Designing a minibinder against Streptomyces OmpA

The target is the cell envelope biogenesis protein OmpA from Streptomyces, possibly a single domain of it: MPFVSYEHGGHALFGSVDPRRRALALLHRLCQICGEPLQERFCLTVRPMDVRFGAAPEPGLDPDCLAYAATACPMLNGSASEYRGAPVGVAHPAGRPCNDPRCPCPRIVPDAQHEVRSGRPADDWDTWMIRSAHYRLKQNPEQPGAFLGVDLDVPVLRVRPLRRAPRPRLKPAQAEHLLAALRALGL

The starting binder has 64 residues in three helices: DEAIEEVFKLFDEFGMNIDQAYKELLKVLDEMGMGSKEFAERIERIFDRLRYYYYFYYYFNYYR

Predicted structure:
């Protein structure tokens, strides 16, 4: 059961991230899966966008926990084609609102209808192995006091592929629609 | 703004992340004979704006 995952009804929700638990894992150098301090050599899961901007927003993982995540997390094992929204707090079994006093949902679950990016296409993932001595957080320049994630401008011991997203083709009609939308941005 | 949001709606509809859409667009334009260096550079600059917007406003908000 991942440390940073949302919980609902005693079950972790793989593929979702509790922002509070993520922040704790980043700040205290904890494994995102087990919640224990990162080992001397730890892994980051890294997307191409993370490299471009120099920070991994996913908290670190110990190597054994990476193996668990690679099999248990749908986004990382290739069984999901899209990012998950936040279904739990909006949709209980039978579609009821989460007003049971024993249900933990309201404190954790994002509203899936306000997550415009839920259902976004899967990304490519690599793993980067880094020494914990080089661990540092990269600040968010757009939001002082917040972190983008673990800084990637550090010595890296190893990079390995973890998952490759599907490669759909762009049809000419889709290209024309995209060009029309880009013209509104000054193309 | 709203124009950027419209582009991201198209990426979602196409089932492509931003880097896939960029590569595929350039490929299709080249196949259509529209792949001038100047046009490709303009597309690249717009995609750099889209990447910035996505990373700092959508991607980070996903983790908030």
């Amino acid at each position: 059961m991942p440390f940073v995952s949302y919980e609902h009804g005693g079950h972790a929700l793989f593929g979702s991230v509790d922002p509070r638990r993520r922040a704790l894992a980043l700040l205290h150098r904890l494994c995102q899966i087990c919640g224990e301090p990162l080992q001397e050599r730890f892994c980051l899961t890294v997307r191409p966008m993370d490299v471009r901007f120099g920070a991994a927003p996913e908290p670190g993982l110990d190597p054994d926990c990476l193996a668990y995540a690679a099999t248990a997390c749908p986004m990382l094992n290739g069984s999901a084609s899209e990012y998950r929204g936040a279904p739990v707090g909006v949709a209980h079994p039978a579609g009821r609102p989460c007003n049971d006093p024993r249900c933990p949902c309201p404190r954790i679950v994002p509203d899936a209808q306000h997550e415009v990016r839920s259902g976004r296409p899967a990304d490519d993932w690599d793993t980067w192995m880094i020494r914990s001595a080089h661990y540092r957080l990269k600040q968010n320049p757009e939001q002082p006091g917040a972190f983008l994630g673990v800084d990637l401008d550090v010595p890296v011991l190893r990079v390995r592929p973890l998952r490759r997203a599907p490669r759909p083709r762009l049809k000419p009609a889709q290209a024309e629609h995209l060009l029309a939308a880009l013209r509104a941005l000054g193309l | 703004d709203e124009a950027i949001e419209e582009v991201f709606k198209l990426f979602d509809e196409f089932g492509m992340n931003i880097d896939q859409a960029y590569k595929e667009l350039l490929k299709v334009l080249d196949e259509m004979g529209m792949g001038s260096k100047e046009f490709a550079e303009r597309i690249e600059r717009i995609f750099d704006r889209l990447r910035y917007y996505y990373y700092f406003y959508y991607y980070f908000n996903y983790y908030r």

The site includes a leucine-rich target helix around Leu178, the loop leading into it from Pro166 to Leu170, and a patch around Met49, Arg52 and Phe53. All structures and binding outcomes here are computer predictions, with nothing measured. Each trial alters the baseline, the best design so far. Changed residues belong to the binder, and the residues they touch belong to the target.

What happens when phenylalanine 47 goes to tyrosine and arginine 51 to methionine? Phe47 rests on Leu182, and Arg51 lies against Met49 and the like-charged Arg52. The design comes out far behind in the prediction. No reliable pose emerges, so a hydroxyl intruding on the leucine surface is only a possible cause.

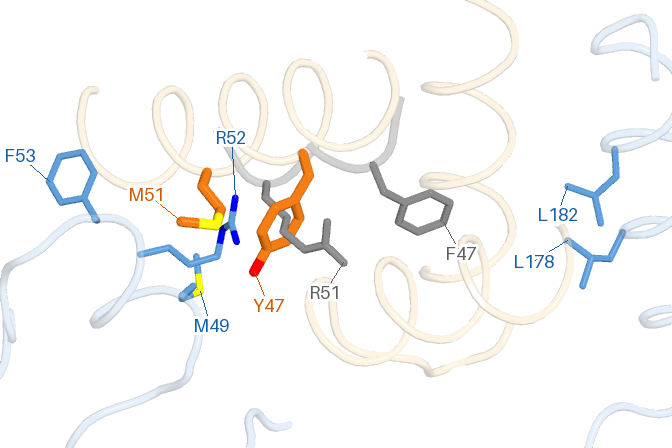
Arginine 51 to methionine and phenylalanine 47 to tyrosine near Met49, Arg52 and Leu182, with old side chains gray, new ones orange and target residues blue. In every panel, a dashed line is a polar contact in that particular model; only those that persist from model to model count as bonds in the text.

How about methionine 16 to glutamine with tyrosine 63 to phenylalanine? Met16 lies along Pro168, Arg169 and Leu170, while Tyr63 touches Arg22 and Pro57 and hydrogen-bonds to Arg47 and Glu58. This pair falls behind in the prediction. Gln16 trades its packing for a backbone hydrogen bond to Pro168, and Phe63, lacking the hydroxyl, loses both bonds. Either loss could matter.

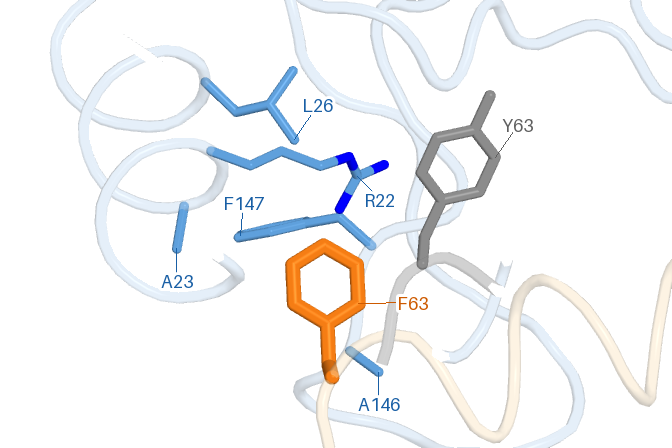
Tyrosine 63 to phenylalanine near Arg22, Leu26 and Phe147, with the old binder laid onto the new pose.

What of glycine 15 to tyrosine, glutamate 24 to aspartate and isoleucine 43 to valine? Gly15 grazes Pro121 and Pro168, and Ile43 grazes Leu187. Glu24 contacts Arg169 and bonds to Leu170's backbone. The prediction puts the trio behind. Tyr15 gains hydrogen bonds to Ser81 and Glu82, but the shorter Asp24 leaves Arg169, and the binder's Gln20 loses its bond to Pro166. A looser hold on this loop may outweigh the gains.

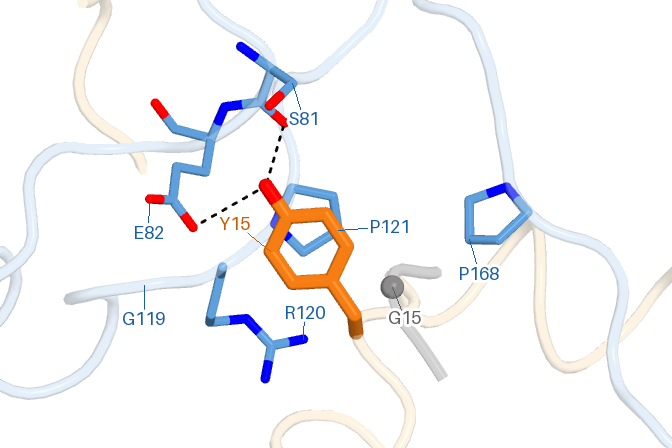
Glycine 15 to tyrosine near Ser81, Glu82 and Pro121.

Consider aspartate 48 to glutamate with arginine 51 to phenylalanine: how do they fare? Both old residues meet Arg52, Asp48 through a salt bridge. The variant comes out behind in the prediction. Phe51 removes a like-charge pairing but no longer touches Met49, and Glu48 makes no lasting contact. Keeping a charge does not guarantee keeping its bridge.

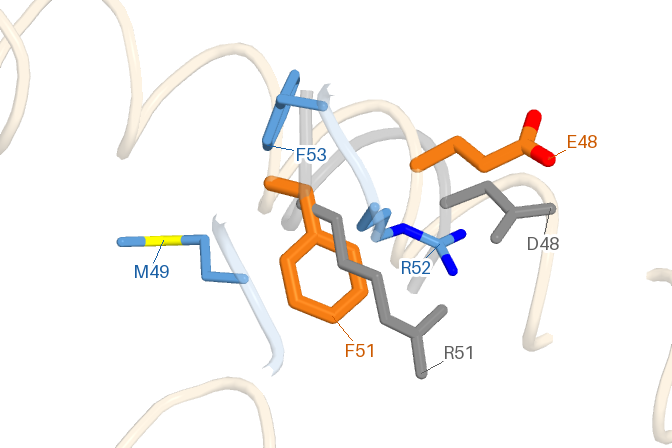
Arginine 51 to phenylalanine and aspartate 48 to glutamate beside Met49, Arg52 and Phe53.

What follows from phenylalanine 14 to tyrosine, phenylalanine 47 to isoleucine and phenylalanine 56 to leucine? These rings touch, respectively, Leu170 and Gln174, Leu182, and Phe53 and Glu142. In the prediction, the design lands behind. Tyr14 adds a hydrogen bond to His177, but Ile47 and Leu56 lose their partners, probably for lack of reach.

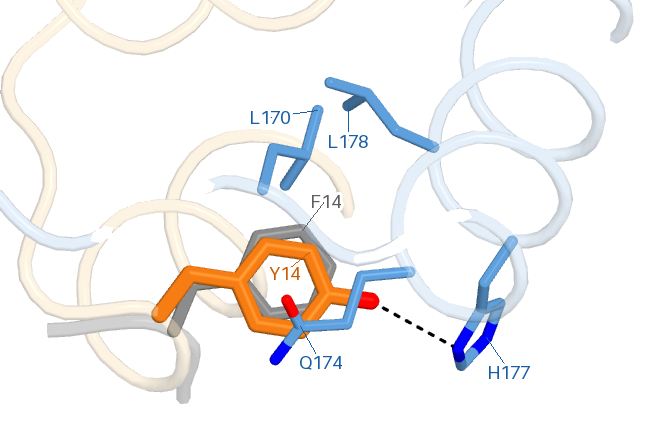
Phenylalanine 14 to tyrosine near Leu170, Gln174 and His177.

Where do lysine 27 to arginine and tyrosine 62 to asparagine lead? Lys27 has no lasting contact, and Tyr62 only brushes the target's Gly15. The pair comes out ahead in the prediction and becomes the baseline. Arg27 bonds to Leu170's backbone and lies against Arg169, which now forms a salt bridge with the binder's Glu24, perhaps offsetting the like charges. Asn62 touches Gln113. A firmer hold on the loop is a plausible reason, though neither change is tested alone.

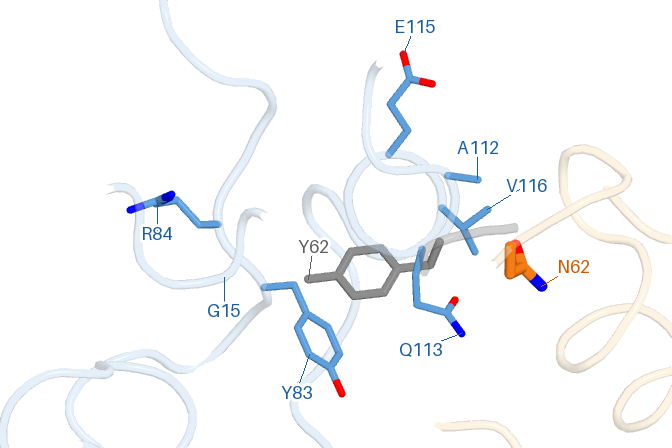
Tyrosine 62 to asparagine near the target's Gly15 and Gln113.

What do isoleucine 46 to valine, tyrosine 57 to histidine and phenylalanine 60 to leucine do? In this baseline, Ile46 touches Leu185 and Leu187, Tyr57 bonds to Glu142, and Phe60 has no steady partner. The prediction places the design ahead, and all three changes carry forward. His57 lets go of Glu142, but Val46 keeps its contacts and Leu60 finds Leu148. The binder's Ile43 and Leu50 also settle on Leu187 and Leu185, suggesting a better nonpolar fit.

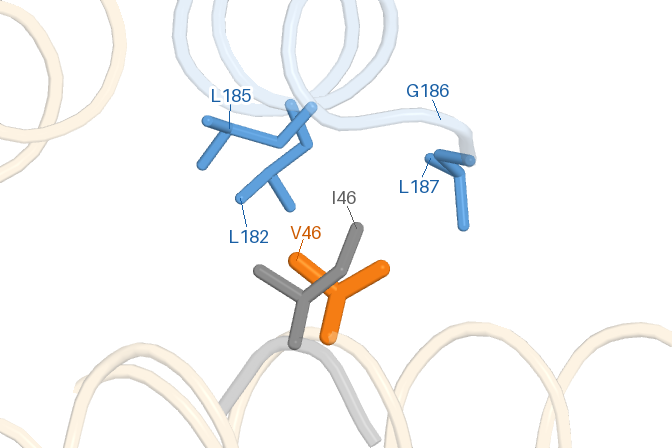
Isoleucine 46 to valine beside Leu185 and Leu187.

And glutamine 20 to arginine with valine 46 to isoleucine? Gln20 bonds to Pro166's backbone, and Val46 touches Leu185 and Leu187. The prediction is about level, so the baseline stays. Arg20 bonds to the backbones of Arg167 and Pro168, but nearby positive charges may cancel any benefit. Ile46 meets the same leucines, so either side chain seems acceptable there.

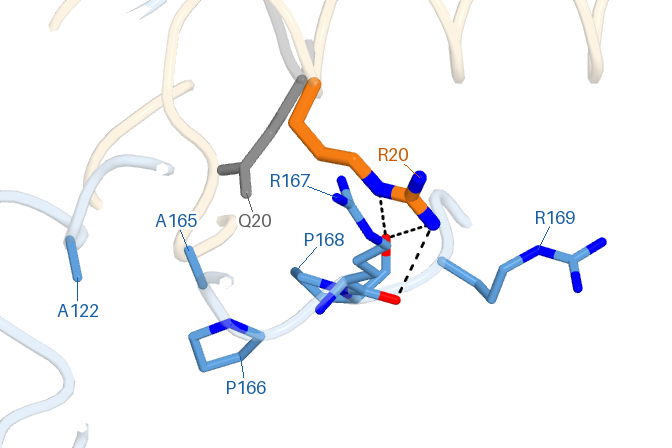
Glutamine 20 to arginine near Pro166, Arg167 and Pro168.

How does the binder respond to valine 7 to alanine, isoleucine 18 to valine and arginine 51 to phenylalanine? Val7 sits on Ala181 and Leu182, Ile18 skims Met49, and Arg51 meets Met49 and Arg52. It drops far behind in the prediction. Val18 now rests on Met49 and Phe51 adds Phe53, but Ala7 loses both partners, possibly leaving a gap against the target helix.

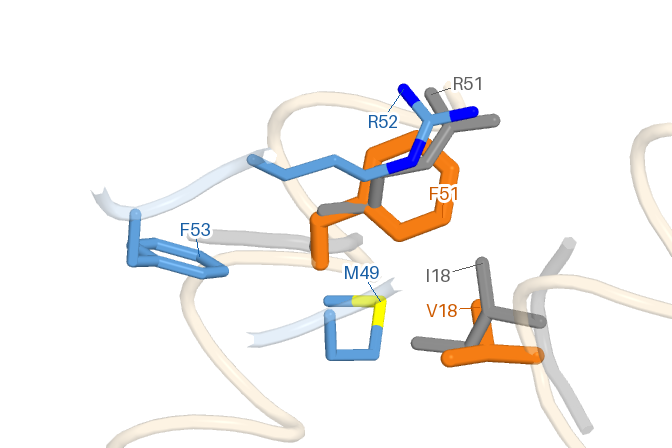
Arginine 51 to phenylalanine and isoleucine 18 to valine near Met49, Arg52 and Phe53.

What comes of glutamate 24 to tryptophan, arginine 27 to glycine and tyrosine 63 to threonine? Glu24 and Arg27 hold Arg169 and Leu170, while Tyr63 bonds to Arg47 and Glu58. The result is far behind in the prediction. Trp24 reaches the helix leucines, Gly27 loses contact, Thr63 turns to Asn140 and Leu148, and the pose shifts. Giving up polar anchors in two places likely costs more than the new packing returns.

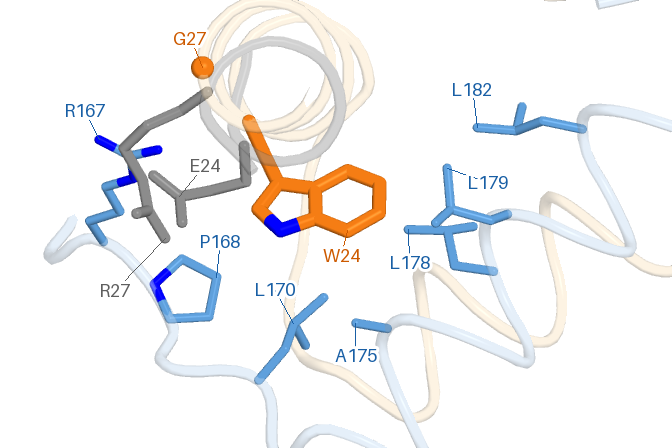
Glutamate 24 to tryptophan and arginine 27 to glycine near Leu170, Leu178 and Leu179.

What about tyrosine 22 to histidine, arginine 51 to phenylalanine and tyrosine 54 to phenylalanine? Tyr22 has no regular partner, Arg51 meets Met49 and Arg52, and Tyr54 grazes Met49. The prediction leaves this design far behind. Both new phenylalanines rest on Met49, while the binder's Tyr63 loses its bond to Arg47 and its Phe56 leaves Glu142. These shifts hardly explain so large a drop.

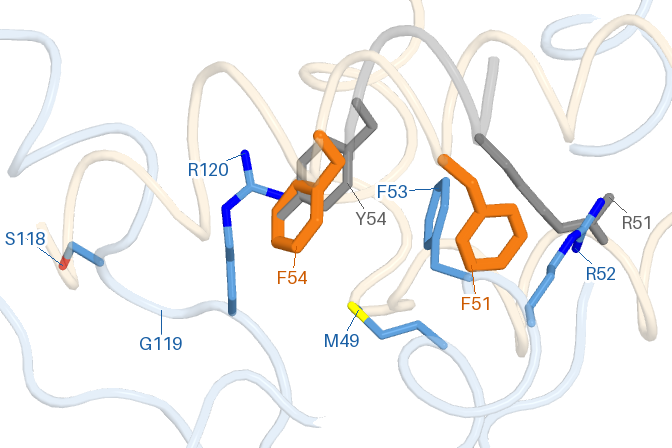
Arginine 51 to phenylalanine and tyrosine 54 to phenylalanine near Met49, Arg52 and Phe53.

How does methionine 34 to arginine combine with arginine 51 to phenylalanine? Met34 has no steady contact, and Arg51 has its usual two partners. Together the changes come out far behind in the prediction. Arg34 forms a salt bridge with Glu176 but approaches Arg183, and the binder's Tyr59 loses packing on Arg47 and Met49. Repulsion and lost packing may both contribute.

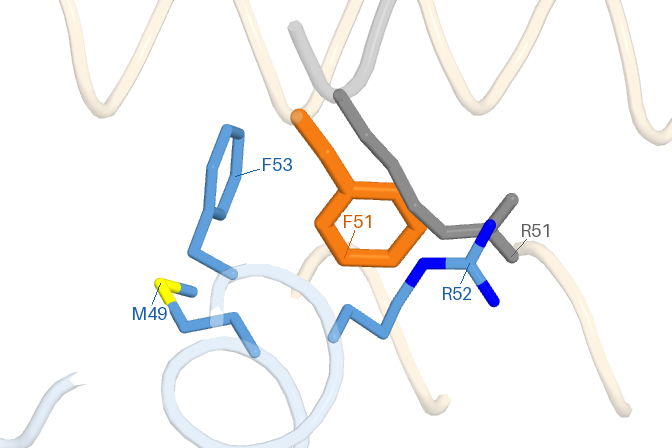
Arginine 51 to phenylalanine beside Met49, Arg52 and Phe53.

What is the effect of methionine 16 to leucine with lysine 23 to glutamate? Met16 lines the loop from Pro168 to Leu170, and Lys23 has no lasting contact. The pair roughly ties the baseline in the prediction and is not kept. Leu16 preserves nonpolar packing on the loop, which may be what this position needs. Glu23 forms a salt bridge with Arg167, without an overall gain.

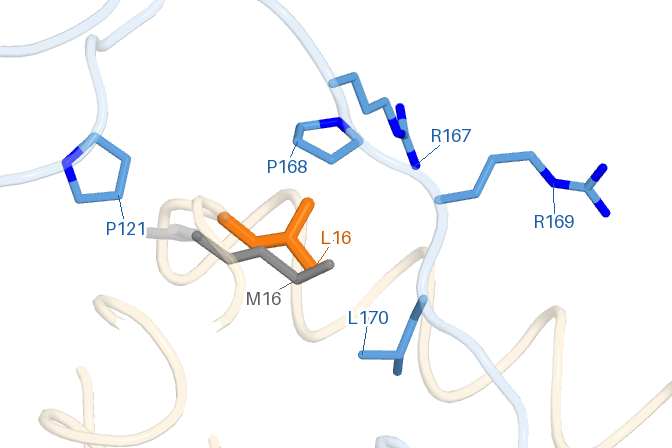
Methionine 16 to leucine near Arg167, Pro168 and Leu170.

What if lysine 23 to glutamate accompanies arginine 51 to phenylalanine? Lys23 is unpartnered, and Arg51 lies against Met49 and Arg52. The prediction is about even, and the baseline stands. Glu23 makes no steady contact, and Phe51 adds Phe53, while the binder's Asp48 and Arg27 lose their bonds to Arg52 and Leu170. Phe51 can thus be tolerated, so its companion changes may account for much of the earlier losses.

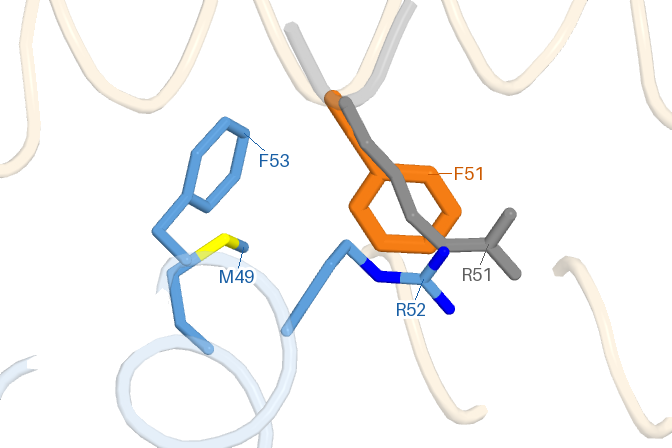
Arginine 51 to phenylalanine with Met49, Arg52 and Phe53 drawn.

Where do alanine 3 to glutamate, phenylalanine 56 to valine and tyrosine 63 to phenylalanine leave the design? Ala3 touches Ala184 and Leu185, Phe56 touches Phe53, Pro141 and Glu142, and Tyr63 bonds to Arg47 and Glu58. It comes out far behind in the prediction. Glu3 puts a charge against nonpolar partners, Val56 loses contact, and Phe63 gains new neighbors but forfeits both bonds. The last two echo earlier losses, though none is isolated.

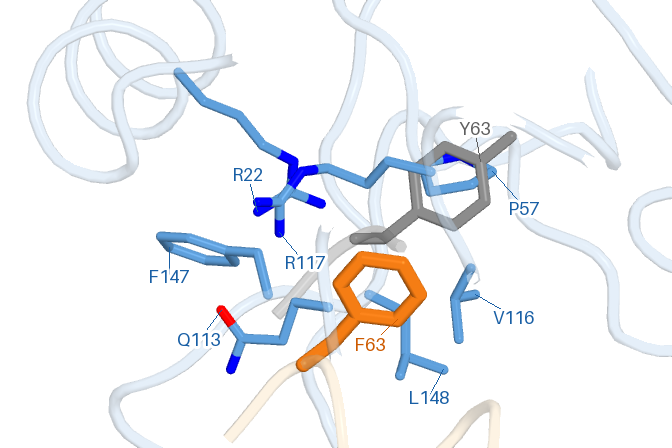
Tyrosine 63 to phenylalanine near Arg22, Pro57 and Leu148, with the old binder laid onto the new pose.

The best design carries Arg27, Val46, His57, Leu60 and Asn62, and comes out far ahead of the start in the prediction: DEAIEEVFKLFDEFGMNIDQAYKELLRVLDEMGMGSKEFAERIERVFDRLRYYYYFHYYLNNYR

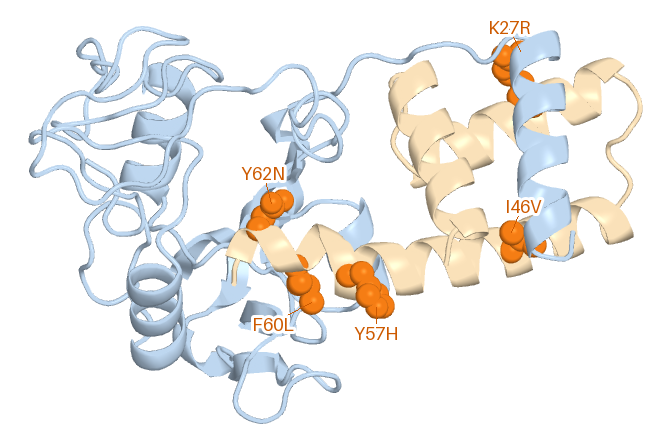
The final complex, with the target pale blue, the binder pale orange and side chains that differ from the start as orange spheres.

The predictions favor nonpolar cover for the target's leucines from Leu178 to Leu187, supplied by binder residues including Val7, Leu25, Phe47 and valine or isoleucine at 46. Along the target loop ending at Leu170, they favor binder methionine or leucine at 16, Glu24 for the salt bridge and Arg27 for a backbone bond. On the binder's third helix, they favor Phe56 against the target's Phe53, Leu60 against Leu148, and Tyr63 with its hydroxyl toward Arg47 and Glu58. They discourage shrinking binder positions 7, 24, 47 or 56 and replacing Tyr63, and show no advantage for Phe51. Because every trial combines changes, each single-position preference remains an inference.